The surface this nanobody covers runs across the helices of a winged helix-turn-helix transcriptional regulator from Actinomycetes and onto its neighbouring strands and loops. The helical side is mostly polar and charged, apart from a phenylalanine. The strands and the loop between them offer a nonpolar patch of valines, isoleucine and proline, with an arginine alongside.

Target sequence: MALLALGEGRYRFNALRRRIDGVSERMLSQTLQTLERDGMLTREVLTAIPPRVEYSLTPLGARVAEQLRGLADLLEASVPELQTARDTHERDRG

Starting nanobody sequence: QVKLEESGGGLVQAGRSLRLSCAASEHLSNSDFMGWFRQAPGKERESVAVIETSNGKTSYADSVKGRFTISRDNAKKTLYLQMNSLKPEDTAVYYCAAYLIDYDEWDSWGQGTQVTVSS

Co-folded model of the target and the binder:
């Protein structure tokens, strides 16, 4: 979810938390630390007076986010096909 | 919450120097930024100097550049503001503050210390 949201552009922490439904402050903080450590995003200090800090994807993070978006799009587009497969399976059982 | 307590304020003649201290209850690196602010009577609180705790990079308001220096002693959990060439317009209550990126705000403040610069 965080990688997909950051695919839209740069975010401050609270803006990112608002963009991601149901994520707690602690969960997002921990996720961002992990993604930064793994080289998927960077934290950039734009100014110090006042402090303005944004998160954005690295080139690697952007490539990963694009693949995740593709997978999400495929699954969403396949809902009718998945439902048909489930309906067929239930009929064959009985 | 880090607790902050300023000291070192007082009355000083213009052209002289003063050093403010800010004692913190925790390691300064527990905050992403530390800073000094001031508020003169009838004016809004303004940023004076900021230090980024991870790398020691400092930034200053234009009105104090070249005269004020923010510094720290991590072992003593203390932030400093060296104020040189003081002017009457530097008269204000000075506050120490700490900023957490996770909150996008200056979330901890001291009680303030008065600095008065006489002509």
């Amino acid at each position: 979810m965080a990688l997909l949201a950051l695919g839209e552009g740069r975010y401050r922490f609270n803006a990112l938390r608002r963009r991601i439904d149901g994520v707690s402050e602690r969960m997002l903080s921990q996720t961002l630390q992990t993604l930064e450590r793994d080289g998927m995003l960077t934290r950039e200090v734009l100014t110090a007076i006042p402090p303005r800090v944004e998160y954005s994807l690295t080139p690697l993070g952007a490539r990963v986010a694009e693949q995740l978006r593709g997978l999400a799009d495929l699954l969403e587009a396949s809902v009718p096909e998945l439902q048909t497969a489930r309906d067929t399976h239930e009929r064959d059982r009985g | 919450q880090v607790k902050l307590e300023e000291s070192g304020g007082g009355l000083v003649q213009a052209g002289r120097s003063l050093r403010l201290s800010c004692a913190a209850s925790e390691h300064l690196s527990n905050s992403d930024f530390m800073g000094w602010f001031r508020q003169a009577p009838g004016k809004e609180r303004e940023s004076v100097a900021v230090i980024e705790t991870s790398n020691g990079k400092t930034s200053y308001a234009d009105s104090v550049k070249g005269r004020f220096t923010i510094s720290r002693d991590n072992a003593k959990k203390t932030l400093y503001l060296q104020m040189n060439s003081l002017k009457p317009e530097d008269t204000a209550v000075y506050y120490c503050a700490a900023y957490l990126i996770d909150y996008d705000e200056w979330d901890s403040w001291g009680q303030g210390t008065q600095v008065t610069v006489s002509s």

Every structure and change in binding described here is computed, not measured. Residues are numbered sequentially along each chain, without an antibody numbering scheme. Each edit is made to the working design, meaning the best one so far, and CDR1, CDR2 and CDR3 are the nanobody's binding loops.

## Design 1: Asp102Trp

The predicted interaction between the target and the Asp102Trp variant is essentially unaffected. In CDR3, Asp102 rests against the target's Phe13 and hydrogen bonds to its Ser29. Tryptophan gives up that bond but lies against Phe13, Arg26 and Ser29.

Elsewhere, the binder's Glu52 gains a salt bridge to target Arg43, its Tyr103 loses contact with target Asn14 and Glu25, and its Asp104 sits less snugly against target Arg12. The gains and losses may simply cancel. The starting sequence remains the working design.

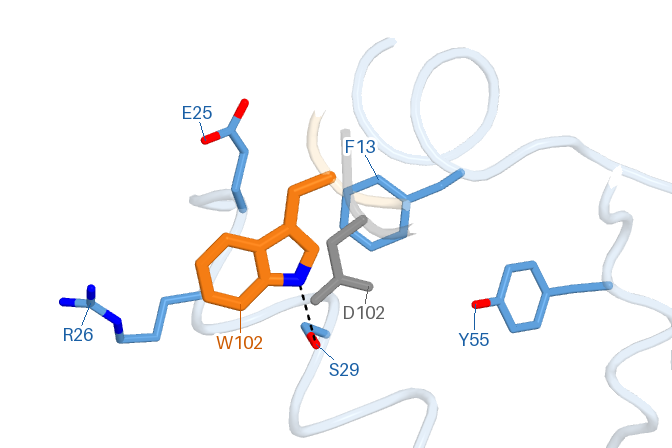
Asp102Trp beside target Phe13, Glu25, Arg26, Ser29 and Tyr55, with the old side chain in gray, the new one in orange and the target's residues in blue. Each close-up shows one of several predicted models, with close polar atoms joined by dashes; the text goes by what most predictions agree on, which may be fewer bonds.

## Design 2: Phe33Tyr

As a variant of the working design, Phe33Tyr is predicted to be a weaker binder. Phe33, in CDR1, nestles among the target's Val45, Pro51 and Val53. With tyrosine there, the model cannot place the binder reliably, so there are no new contacts to read. The edit adds only a hydroxyl, which may be costly to bury among side chains that cannot hydrogen bond to it. Phe33 stays.

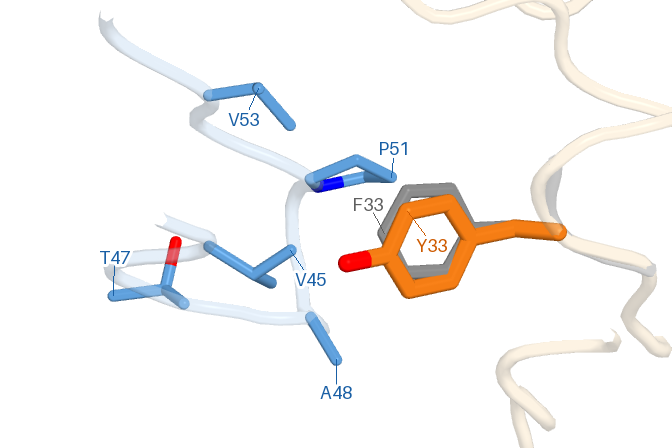
Phe33Tyr laid onto the earlier design's pose, with target Val45, Thr47, Ala48, Pro51 and Val53.

## Design 3: Asp104Gly

The bottom line on Asp104Gly is poorer predicted binding. Asp104 in CDR3 leans on Arg12, in a target loop, and forms a salt bridge with it. The glycine variant has no dependable modelled arrangement. Losing the negative charge is a likely cause, though glycine could also loosen CDR3, and the edit is dropped.

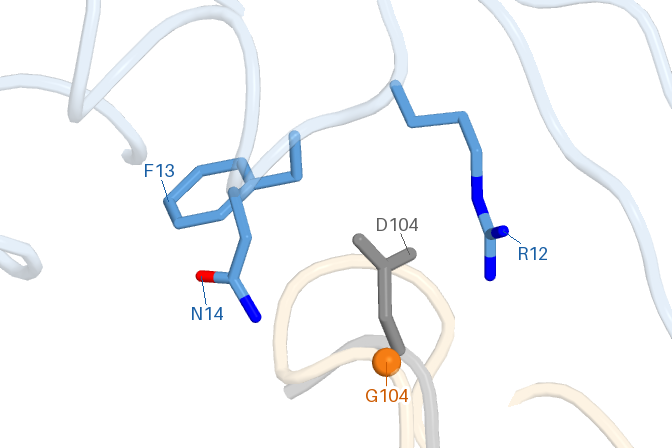
Asp104Gly laid onto the earlier design's pose, with target Arg12, Phe13 and Asn14.

## Design 4: Trp106Ile

Here Trp106Ile lowers predicted binding. Trp106 in CDR3 lies against the target's Pro51, and a broad aromatic face is a common partner for a proline ring. Isoleucine is also hydrophobic, but smaller and branched, so it probably cannot supply the same surface. Where this variant would sit is uncertain, and the tryptophan is kept.

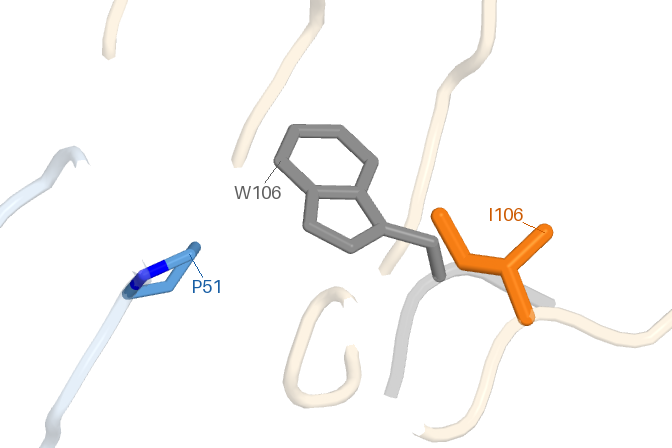
Trp106Ile superimposed on the earlier design's pose, next to target Pro51.

## Design 5: Asp104Ser

The modelled interaction between the target and the Asp104Ser variant suffers, and no clear binding geometry emerges. Serine can hydrogen bond and is less flexible than glycine, but it cannot replace aspartate's salt bridge to target Arg12. Since both neutral replacements fare worse, the missing charge is the simplest explanation. The working design is unchanged.

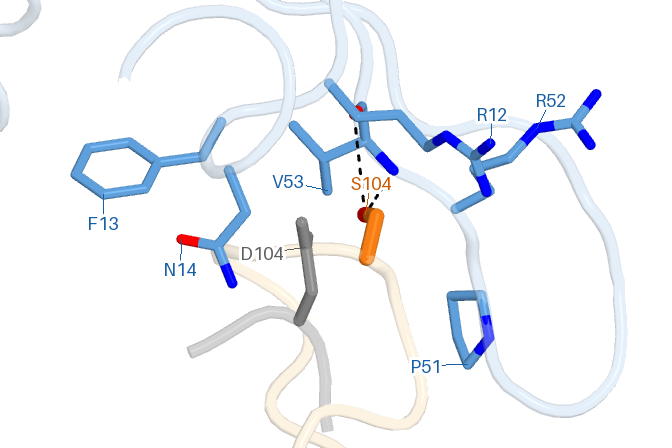
Asp104Ser with target Arg12, Phe13, Asn14, Pro51, Arg52 and Val53.

## Design 6: Ser59Phe

Ser59Phe is expected to make a weaker binder than the working design. Ser59 in CDR2 touches Ile49 in the loop between the target's strands. Phenylalanine would suit isoleucine chemically, yet the model no longer settles on a convincing complex. The ring may be too bulky for the space, and the edit is set aside.

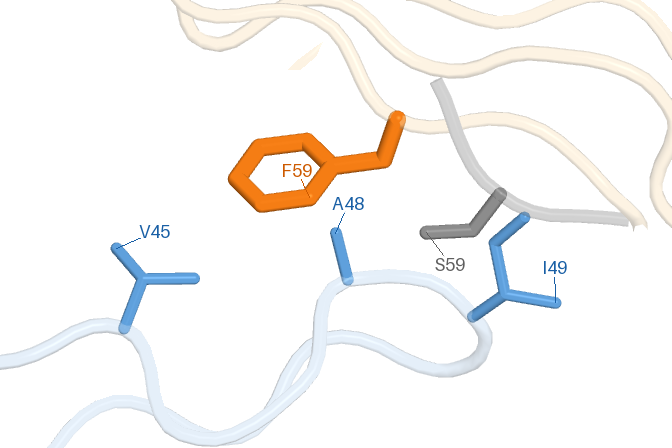
Ser59Phe with target Val45, Ala48 and Ile49.

## Design 7: Tyr103Ala

For Tyr103Ala, the bottom line is that predicted binding is about the same. Tyr103 in CDR3 rests on the target's Glu25 and makes a backbone hydrogen bond to its Asn14, while alanine only grazes them. Removing so large a ring with so little effect suggests that these contacts contribute little. With no gain from the edit, the working design keeps tyrosine.

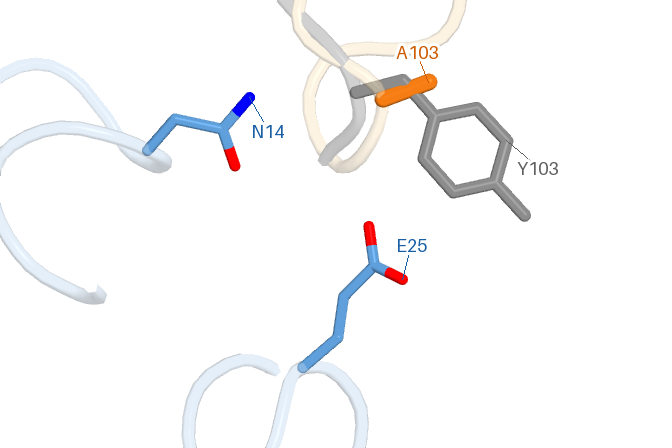
Tyr103Ala with target Asn14 and Glu25.

## Design 8: Ile101Gly

Here Ile101Gly reduces computed binding. Ile101 reaches from CDR3 to Arg43 and Val53 on the target's strands. Glycine removes that nonpolar side chain and frees the backbone, and either change could explain the decline. The variant's position on the target is unresolved, and Ile101 stays.

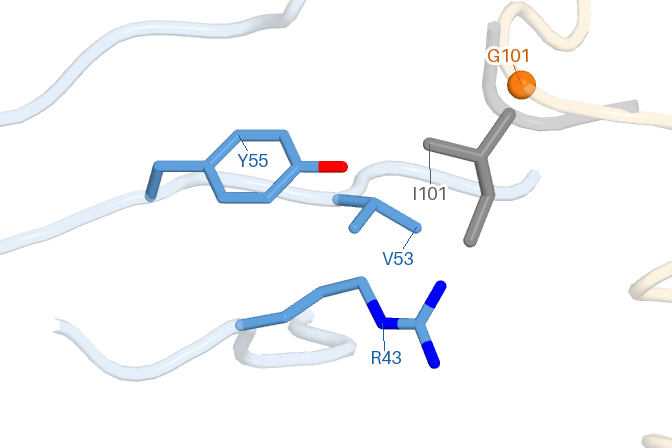
Ile101Gly laid onto the earlier design's pose, with target Arg43, Val53 and Tyr55.

## Design 9: Tyr99Met

The target's predicted interaction with the Tyr99Met variant weakens, so the edit is not kept. Tyr99 in CDR3 meets target Pro51, as the binder's Phe33 and Trp106 do. The methionine variant gives no trustworthy contacts to compare, but a flexible chain plausibly cradles proline less well than a flat ring does.

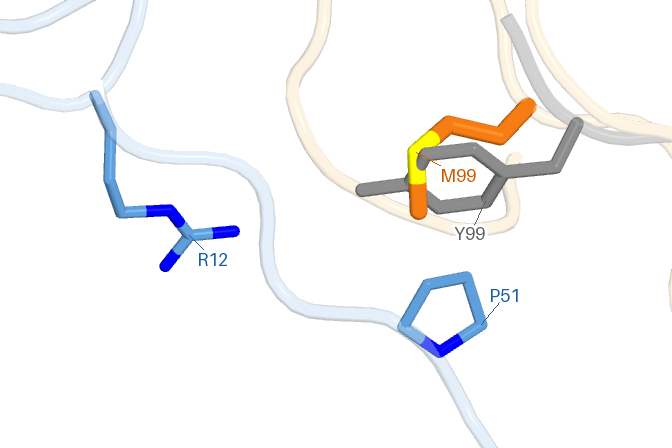
Tyr99Met with target Arg12 and Pro51.

## Design 10: Phe33Gly

As a variant of the working design, Phe33Gly is a far weaker binder in the prediction, and it cannot be placed with any certainty. Glycine leaves no side chain to cover the target's Val45, Pro51 and Val53. Together with the tyrosine result, this suggests that the position needs both bulk and a nonpolar tip. Phenylalanine is retained.

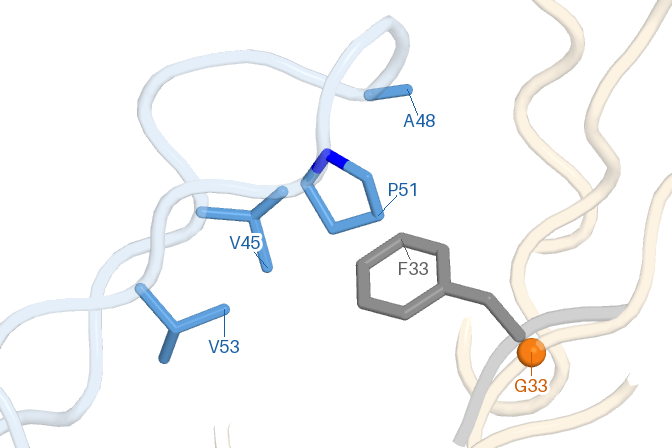
Phe33Gly superimposed on the earlier design's pose, with target Val45, Ala48, Pro51 and Val53.

## Design 11: Asp102Pro

The bottom line on Asp102Pro is improved predicted binding. Proline keeps the contact with target Phe13, gives up the hydrogen bond to Ser29 and now touches Glu25. The binder's Tyr103 loses its backbone hydrogen bond to target Asn14, and its Asp104 no longer nestles against target Arg12, though their salt bridge survives.

Proline may hold CDR3 in a suitable shape. Removing a negative charge near target Glu25 could also help, but tryptophan does that too without a net gain. Asp102Pro joins the working design.

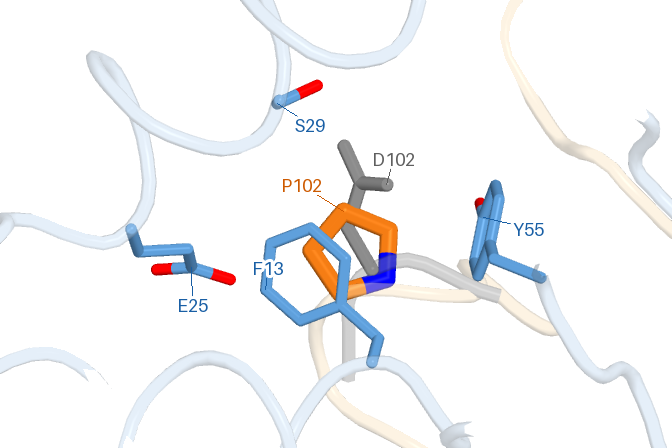
Asp102Pro with target Phe13, Glu25, Ser29 and Tyr55.

## Design 12: Asp104Glu

Here Asp104Glu raises predicted binding. In the working design, Asp104 offers just its salt bridge to target Arg12. Glutamate preserves that bridge, lies against the target's Arg12 and Asn14, and hydrogen bonds to the backbone of Phe13 and Asn14 as well as to the Asn14 side chain.

The extra methylene appears to carry the same charge far enough to reach these hydrogen bond donors. That fits the glycine and serine results, since those residues have neither the charge nor the reach. Glu104 is carried forward with Pro102.

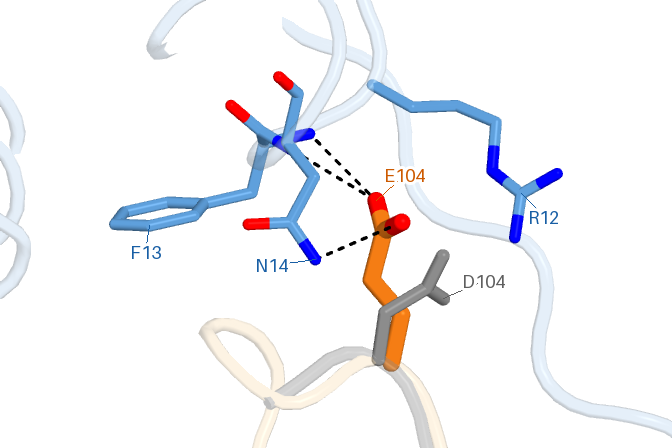
Asp104Glu with target Arg12, Phe13 and Asn14.

## Design 13: Ser54Arg

The computed interaction between the target and the Ser54Arg variant benefits. Ser54 in CDR2 hardly reaches target Arg43. The much longer arginine lies against that residue and forms a salt bridge with Glu36 on a target helix. This brings positive charges close together, but the new bridge and added packing seem to outweigh the repulsion. Arg54 enters the working design.

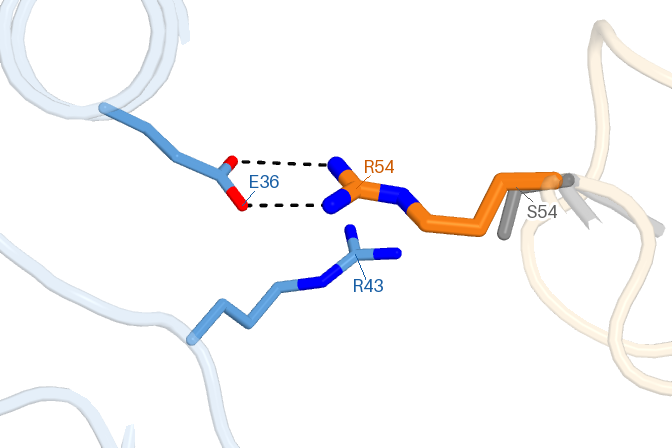
Ser54Arg with target Glu36 and Arg43.

## Design 14: Ser59Thr

Ser59Thr is predicted to be about as effective a binder as the working design. Threonine keeps serine's contact with target Ile49 and adds Ala48, while the binder's Ser47 also comes to touch Ile49. The added contacts bring no clear advantage, so serine stays. Set beside the phenylalanine result, this suggests there is room for a methyl group but not a ring.

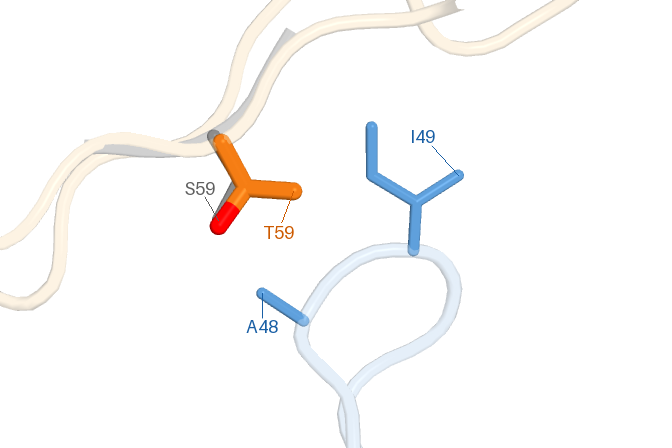
Ser59Thr with target Ala48 and Ile49.

## Design 15: Asp32Thr

For Asp32Thr, the bottom line is much poorer predicted binding. Asp32 in CDR1 forms a salt bridge with target Arg43, which neutral threonine scarcely brushes. The size of the loss suggests that this charge pair is an anchor, perhaps especially with the binder's positive Arg54 now near Arg43. The aspartate is kept.

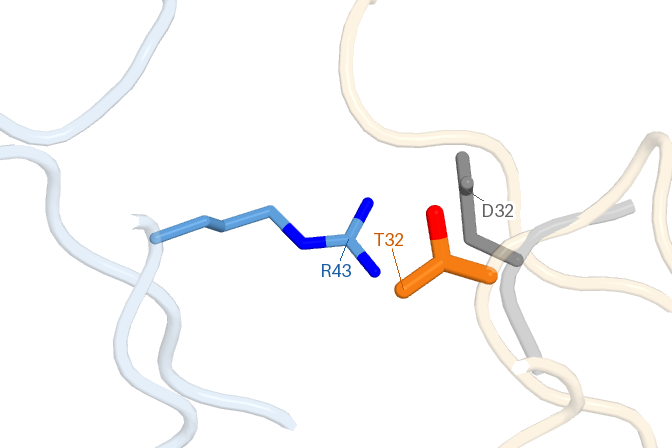
Asp32Thr with target Arg43.

## Design 16: Ile101Tyr

Here Ile101Tyr sharply lowers modelled binding. In the working design, Ile101 now fits among the target's Phe13, Arg43, Val53 and Tyr55, where helix and strands meet. Tyrosine keeps only the contact with Tyr55, probably because its long, polar-tipped ring cannot fit the same hollow. Since glycine also fares worse, the site appears to favor a medium-sized nonpolar side chain. The edit is dropped.

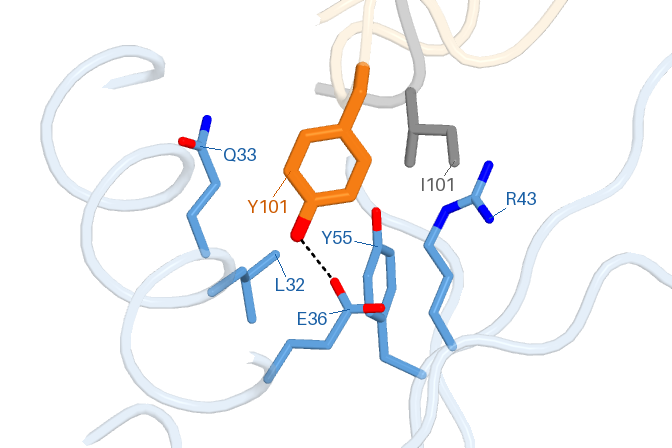
Ile101Tyr, with the old binder laid onto the new pose, beside target Leu32, Gln33, Glu36, Arg43 and Tyr55.

## What this target wants from a binder

The best design in the series is Ser54Arg + Asp102Pro + Asp104Glu. It is predicted to bind far better than the start, and its interface is modelled with confidence.

Final sequence: QVKLEESGGGLVQAGRSLRLSCAASEHLSNSDFMGWFRQAPGKERESVAVIETRNGKTSYADSVKGRFTISRDNAKKTLYLQMNSLKPEDTAVYYCAAYLIPYEEWDSWGQGTQVTVSS

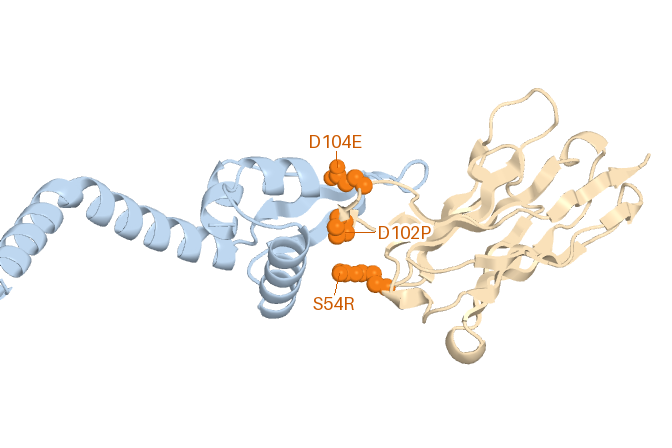
The whole final complex, with the target in pale blue, the binder in pale orange and the side chains changed by Ser54Arg + Asp102Pro + Asp104Glu as orange spheres.

The predictions favor a close-fitting hydrophobic centre. The binder's aromatic Phe33, Tyr99 and Trp106 gather around target Pro51, with Phe33 also covering Val45 and Val53. Beside them, the binder's mid-sized Ile101 fills the space bounded by target Phe13, Arg43, Val53 and Tyr55.

Around that centre, they favor complementary charges with enough reach. Target Arg43 pairs with the binder's Asp32, and also with its Glu52, which no edit tests. Target Glu36 pairs with the binder's Arg54, and the target's Arg12 to Asn14 stretch is served better by glutamate than by aspartate at binder position 104. Proline is the preferred residue among those tried at binder position 102, while 103 tolerates alanine and 59 accepts serine or threonine.

The predictions argue against neutralizing the binder's acids at 32 or 104, giving up the rings at 33, 99 or 106, or adding a hydroxyl at 33. They also disfavor stripping the side chain from 101 and putting a bulky ring at 59 or 101.